Nanobody substitutions at the surface of a DUF370 domain-containing protein

The nanobody covered a patch of its target, a DUF370 domain-containing protein, made up of short strands, a loop and the neighbouring helices. This surface mixed hydrophobic side chains with acidic and basic ones. None of the binders described here was made or tested, and both their structures and their effects on binding are computed predictions.

Target sequence: MSRSRELISLGPESLVLRERIVAIVKPDTIPIQRLIRRYDGEGQLIDLTGGGKARAAVITDAGFIILSPLRPKTIAARFLEAGDGMEKEEEK

Starting nanobody: QVQLQESGGGLVQPGGSLRLSCAASGTLSRPAGTGWYRQAPGKERELVASILPFDFPLYAESVEGRFTISRDNVKNTLYLQMNSLKPEDTAMYYCRDYRSRSWGQGTQVTVSS

The predicted pose of the binder on its target:
């Protein structure tokens, strides 16, 4: 029940509510890059990389996309930790 | 409040097709998007496909090339066309409106020989 209020770090001093995340994608493909540009053109891009390399794009249910310097695997691990999914990742 | 009702699920053989529908009682969100999710027993609910802002379709890797998401804005209905179904597609399928964060009740899809 309270899991939906948990915060997930997307980089230094940057947090998002776990429940607001729709998807975590790599921003490497042409279609995703075009999508990011369209979000940016509508003022709906949050760039946490400071203009550097974005390793993940976090799609939210509020119509915003967040660029993170963290890899999708890292963000996904934090997403699962908020849900007590730590056992599988510790074996790696 | 947006109420969502999924339909179109059923029992099919591997390689078969189904078309799921999600009828909404209110306007589906265009600025935030909509999507289809699924949950198999003992697993977390996972994203299957979304229509993101700018009518951008996004698919889970496991269904890309086999499933197609679409929306009829006149009927206020979200669709999921599922082709080349596999046993691992067996799950309860839900639609979601992102702005309202509403979920439907789900429709069962079972792929079994």
């Amino acid at each position: 029940m309270s899991r939906s209020r948990e915060l997930i770090s997307l980089g230094p001093e940057s947090l998002v509510l776990r429940e607001r995340i729709v998807a975590i994608v790599k921003p490497d493909t042409i279609p995703i890059q075009r999508l990011i540009r369209r979000y940016d053109g509508e003022g709906q891009l949050i760039d946490l990389t400071g203009g550097g390399k974005a390793r993940a794009a976090v799609i939210t249910d509020a119509g915003f996309i967040i660029l993170s310097p963290l890899r999708p695997k890292t963000i996904a691990a934090r997403f699962l930790e908020a849900g007590d999914g730590m056992e599988k990742e510790e074996e790696k | 409040q947006v109420q969502l009702q999924e339909s179109g699920g059923g029992l099919v053989q591997p390689g078969g097709s189904l078309r799921l529908s999600c009828a909404a009682s209110g306007t589906l969100s265009r600025p935030a998007g909509t999507g289809w999710y699924r949950q198999a027993p003992g697993k977390e609910r996972e994203l299957v496909a979304s229509i993101l802002p700018f009518d951008f379709p996004l698919y889970a890797e496991s269904v890309e090339g086999r499933f197609t998401i679409s929306r009829d804005n006149v009927k206020n209905t979200l669709y999921l066309q599922m082709n080349s179904l596999k046993p691992e597609d067996t799950a309860m399928y839900y639609c979601r409106d992102y702005r309202s964060r509403s979920w439907g009740q789900g429709t069962q899809v079972t792929v079994s020989s």

Residues are numbered sequentially along each chain, not by an antibody scheme. Each variant was built on the baseline, meaning the best design up to that point, and compared with it.

1. T34V, in the binder's CDR1, was predicted to improve binding. Neither threonine nor valine made a lasting contact with the target, so the contacts did not explain the gain. Valine has nearly the shape of threonine, with a methyl in place of the hydroxyl, and may have suited the nanobody's own packing better. V34 entered the baseline.

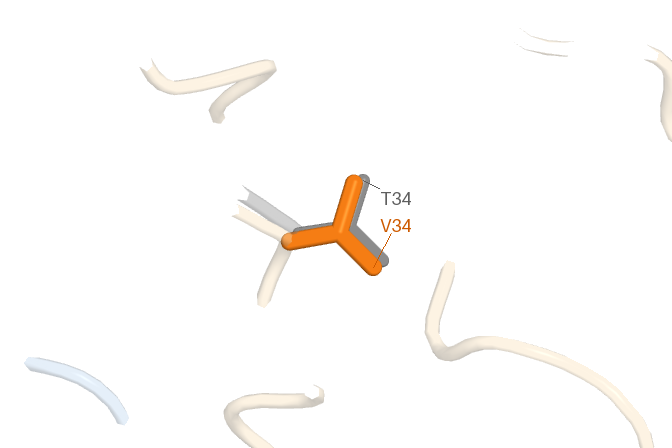
T34V, with no target residue near enough to draw; in the close-ups, the old side chain is gray, the new one orange and target residues blue. Dashes in these pictures mark polar contacts in a single prediction; the description keeps to bonds found in a majority of the models.

2. With R96Y in CDR3, predicted affinity decreased sharply. The arginine had formed a salt bridge with D61 in the target's loop, whereas the variant could not be placed on the target with confidence. Tyrosine has no positive charge to offer a carboxylate, and losing that pairing was a likely cause. The baseline kept R96.

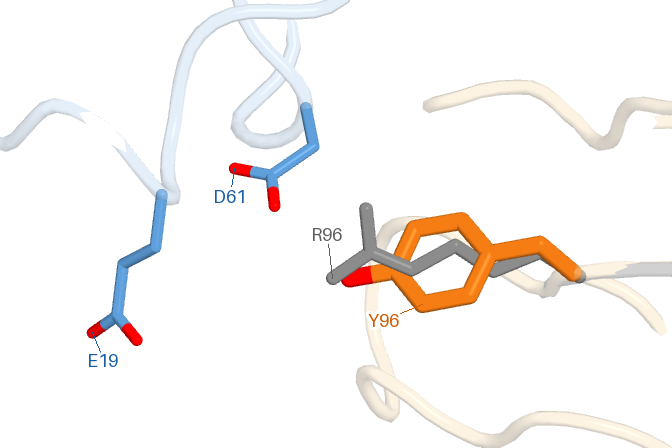
R96Y beside target E19 and D61, with the variant overlaid on the baseline pose.

3. The CDR2 substitution F54L gave a much poorer predicted binder and was dropped. F54 had rested against R38, Y39 and E42 on a target helix, and with leucine no reliable binding arrangement emerged. Leucine is also hydrophobic, but it probably could not replace a broad, flat ring lying against a tyrosine and the long stems of charged side chains.

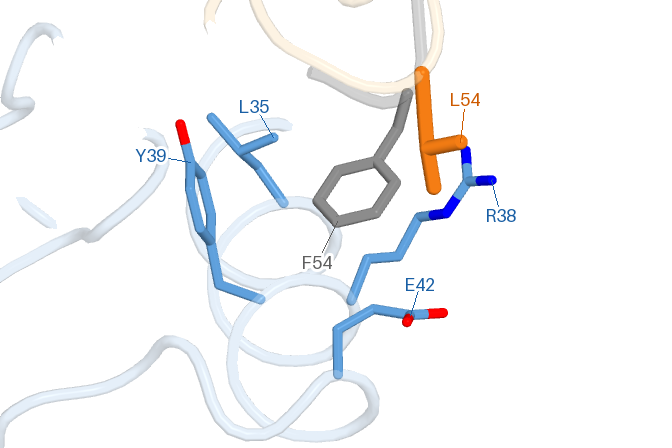
F54L superimposed on the baseline pose, with target L35, R38, Y39 and E42.

4. F56M, also in CDR2, was predicted to weaken binding greatly. The phenylalanine had covered a hydrophobic cluster of target P31, I32 and L35, while the placement of the methionine variant was uncertain. A slim, flexible chain may have covered that cluster less well than a rigid ring. F56 stayed.

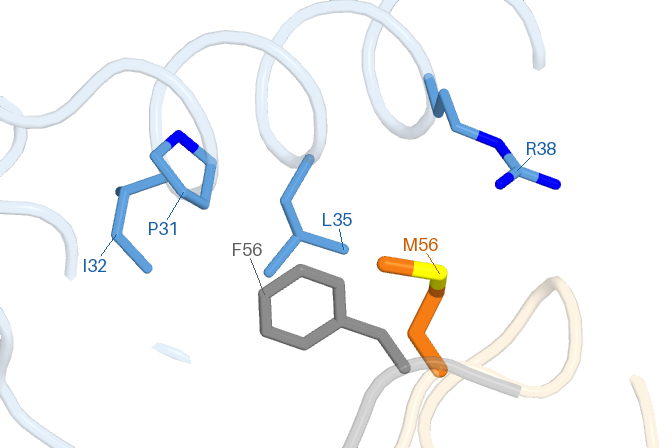
F56M near target P31, I32, L35 and R38.

5. Y98V in CDR3 left predicted binding severely reduced. The tyrosine had lain against target V22 and D61, spanning a strand and the loop. The variant had no dependable model of its interface, but valine was plausibly too short to reach both residues. It was discarded.

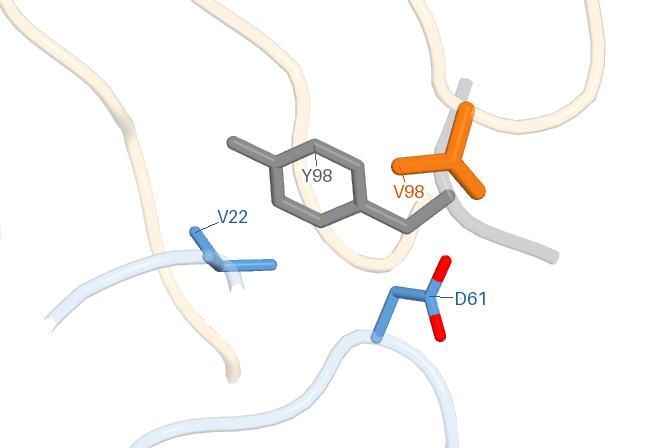
Y98V with target V22 and D61.

6. L52Y and P53L, made together in CDR2, were predicted to impair binding heavily. Binder L52 had packed against target I59, and P53 against target Y39, but the new complex could not be modelled convincingly. Tyrosine may have crowded the strand, or removing proline may have loosened the loop that carried F54 and F56. The two effects could not be separated, and neither substitution was kept.

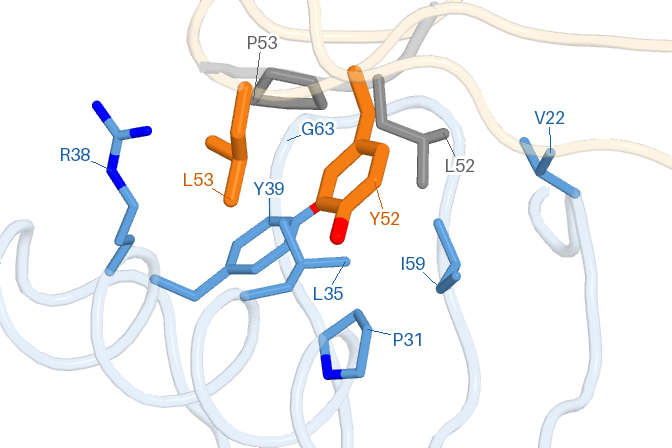
L52Y and P53L overlaid on the baseline pose, among target residues including V22, L35, Y39 and I59.

7. When the binder's CDR1 received P31V, predicted affinity increased. Proline and valine both only grazed target G63, so no new contact accounted for the result. Replacing proline frees the backbone, which perhaps let CDR1 settle more comfortably. The baseline now carried V31 and V34.

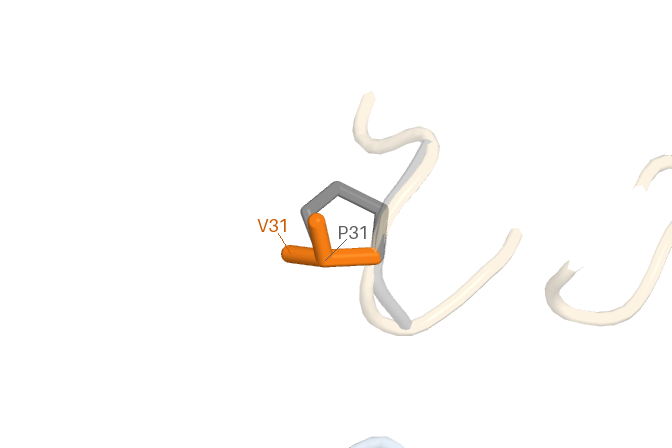
Binder P31V, with no target residue close enough to be shown.

8. Combining V31I in CDR1 with R96Q in CDR3 produced a far poorer predicted binder, with no trustworthy position on the target. V31 had just brushed target G63, while R96 had paired with target D61. Glutamine is polar but neutral, so loss of the salt bridge would fit the earlier tyrosine result, although the isoleucine could also have contributed. The baseline stood.

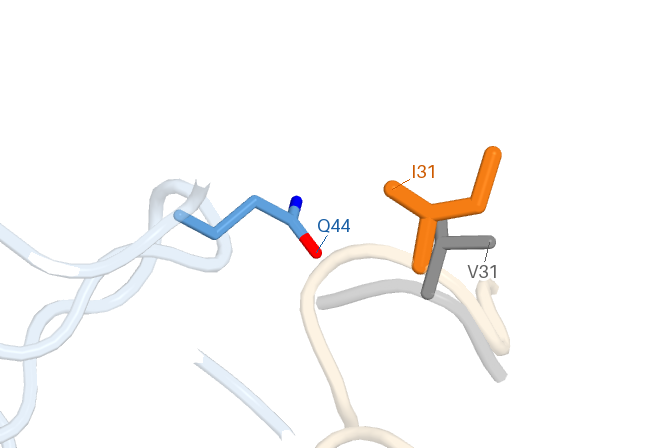
V31I, one of the two substitutions, near target Q44.

9. The CDR2 pair P53S and L58M was predicted to weaken binding substantially. In the baseline, P53 sat against target Y39, and L58 lightly touched target A23, V25 and I59. How the variant would dock was unclear. Both substitutions added flexibility, and serine also gave up nonpolar surface, but either could have been responsible. Both were set aside.

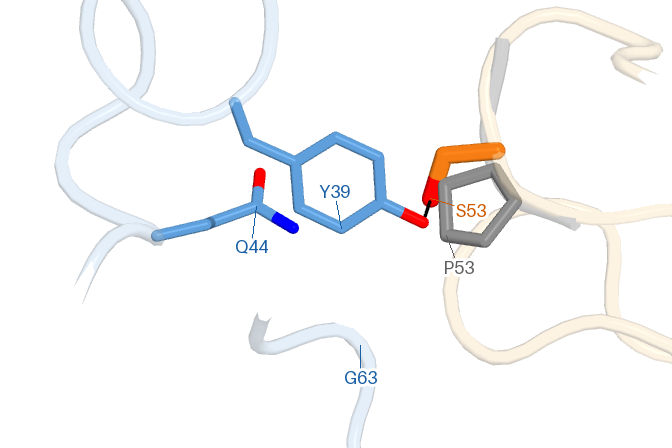
P53S, from this pair, with target Y39, Q44 and G63.

10. With F56L in CDR2 and Y98Q in CDR3, predicted binding was greatly reduced. The variant lost the ring that had covered target P31, I32 and L35 and the one that had met target V22 and D61, and it found no well-defined fit. Each position had already fared badly with another nonaromatic residue, so both losses may have mattered. The baseline retained both rings.

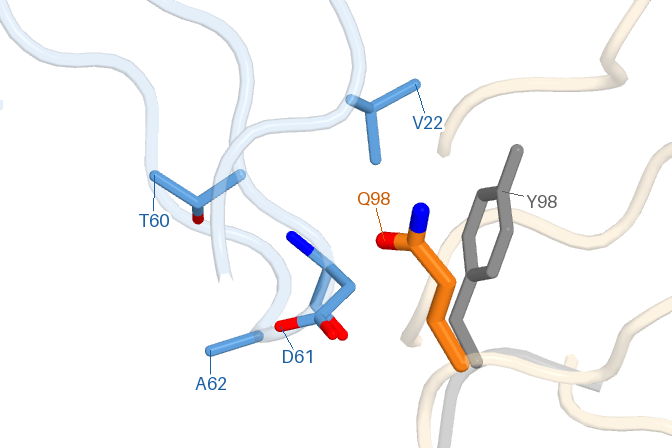
Y98Q, from this pair, superimposed on the baseline pose beside target V22, T60, D61 and A62.

11. A32I in the binder's CDR1 was predicted to impair binding, though less severely than the earlier losses. Alanine had touched target A62, and isoleucine extended that contact to D61 and G63. Wider contact did not help here, possibly because a bulky, branched group crowded the target's loop or shielded its aspartate from water. A32 remained.

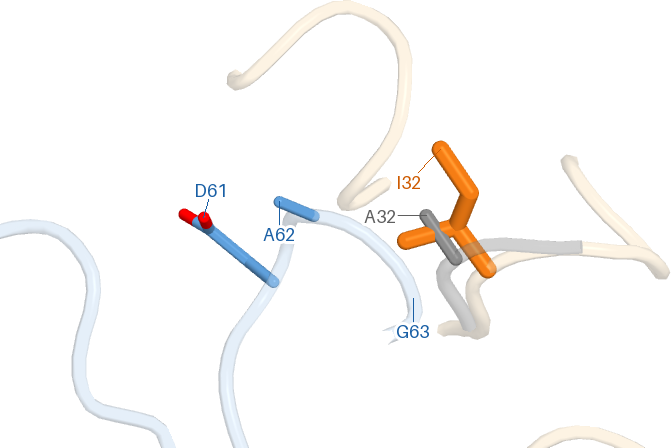
Binder A32I against target D61, A62 and G63.

12. Predicted affinity decreased steeply with Y98E in CDR3. The tyrosine's packing against target V22 and D61 gave way to an unresolved binding mode. Glutamate would have brought a negative charge near the aspartate, but neutral valine had also done badly, so loss of the large ring was the simpler shared explanation. Y98 was retained.

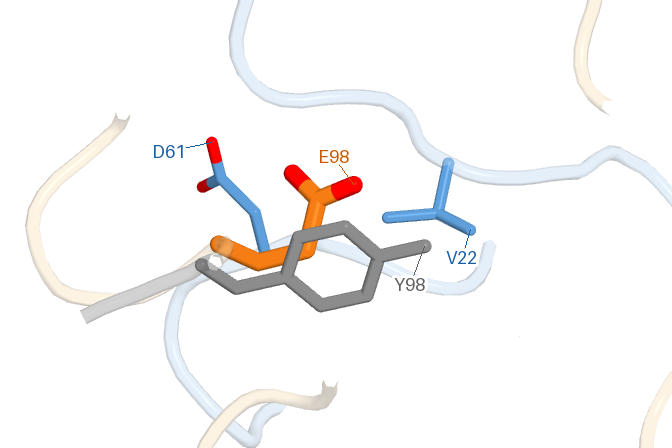
Y98E overlaid on the baseline pose, next to target V22 and D61.

13. After R101G in CDR3, predicted binding was essentially unchanged. The arginine had lain against target E19 and formed salt bridges with E19 and D61, but it also sat near the positive charge of target R20. Glycine made no persistent contact. Attraction and repulsion may have roughly cancelled, or these salt bridges may simply have been worth little. With no gain, the baseline kept R101.

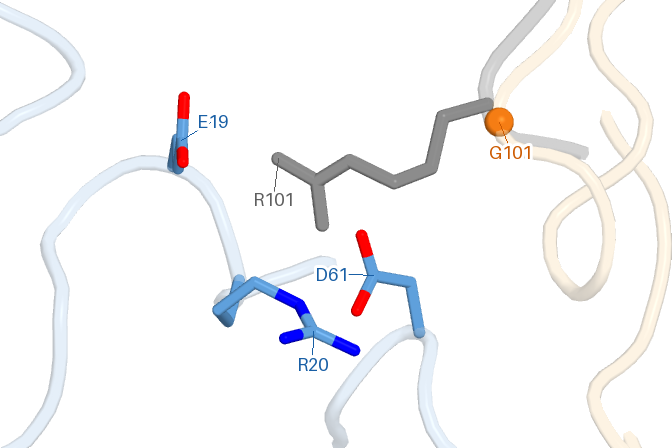
R101G with target E19, R20 and D61.

14. F54P in CDR2 together with Y98F in CDR3 made a much poorer predicted binder, whose orientation on the target was uncertain. Proline removed the ring that had met target R38, Y39 and E42 and constrained the backbone, while phenylalanine removed the hydroxyl from the residue beside target V22 and D61. Given the F54L result, the proline could have been enough, so the value of the hydroxyl remained unknown. Neither was adopted.

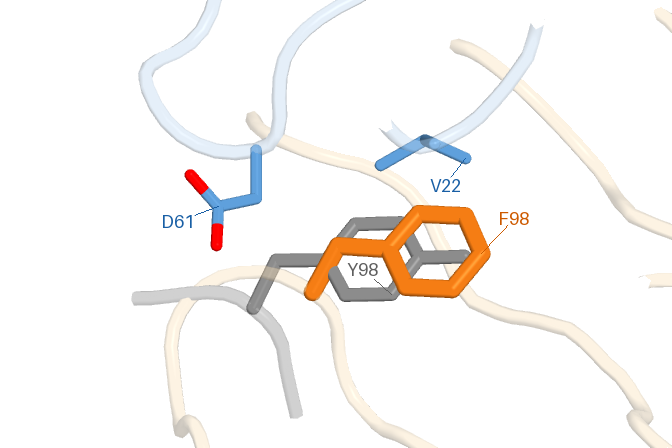
Y98F, one of the two substitutions, beside target V22 and D61.

15. S50T in CDR2 and R96K in CDR3 were together predicted to strengthen binding. Serine had only skimmed target V22, whereas threonine, with its extra methyl, packed against it. Lysine preserved the salt bridge to target D61, which suggested that position 96 needed a positive charge more than arginine itself. Neither substitution was tried alone, so the gain belonged to the pair, and both joined the baseline.

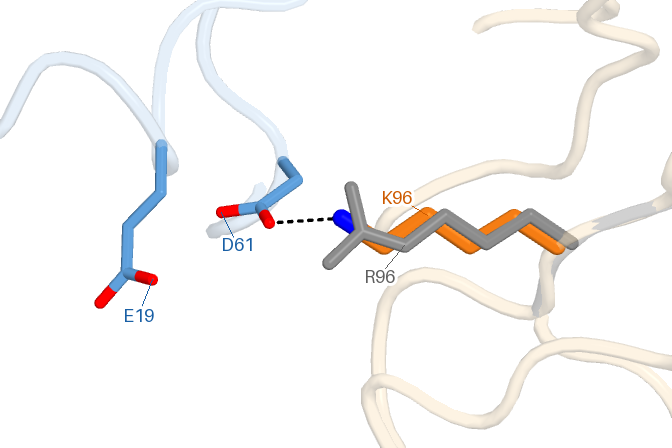
R96K, from this pair, with target E19 and D61.

16. L58Y in CDR2 was predicted to impair binding severely. Leucine had packed against V25 on a target strand, and the tyrosine variant yielded no credible complex. The larger ring and its hydroxyl may have been hard to accommodate on this hydrophobic spot. L58 was kept.

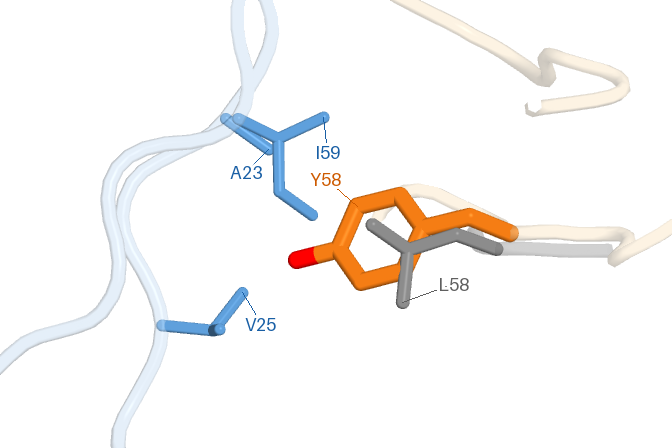
L58Y near target A23, V25 and I59.

The best design overall was variant 15, carrying P31V, T34V, S50T and R96K. It was a far better predicted binder than the starting nanobody, although its interface was modelled with only moderate confidence. In that model the framework also took part, with binder E44 forming a salt bridge to target R18 and binder L47 packing against target V22. Neither position was varied.

Final nanobody: QVQLQESGGGLVQPGGSLRLSCAASGTLSRVAGVGWYRQAPGKERELVATILPFDFPLYAESVEGRFTISRDNVKNTLYLQMNSLKPEDTAMYYCKDYRSRSWGQGTQVTVSS

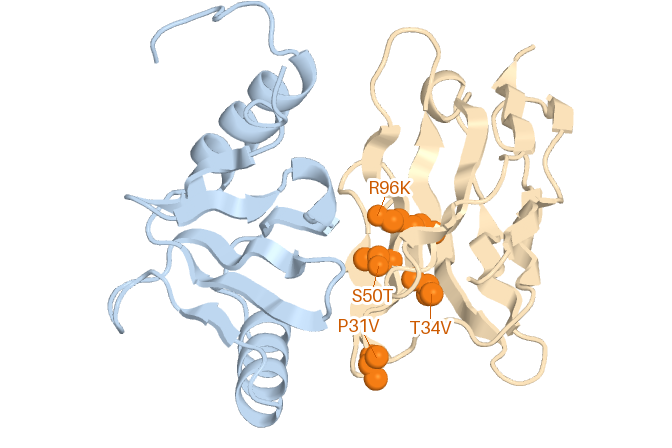
The whole final complex, with the target in pale blue, the binder in pale orange and side chains that differ from the start as orange spheres.

For this target, the predictions favored an interface carried by aromatic rings and a well-placed positive charge. The preferred binder had F54 against target R38, Y39 and E42, F56 over target P31, I32 and L35, and Y98 across target V22 and D61. Position 96 called for lysine or arginine to pair with target D61, whereas the charge at 101 appeared dispensable. Modest side chains suited the strands, with T50 on target V22, L52 on I59 and L58 on V25, while P53 met the helix at target Y39. The evidence for positions 50, 52 and 53 came only from paired substitutions. In the binder's CDR1, valine was favored at 31 and 34 despite little or no target contact. The predictions argued against replacing the rings at 54, 56 or 98 with nonaromatic side chains, removing the charge at 96, or adding bulk at 32 or 58.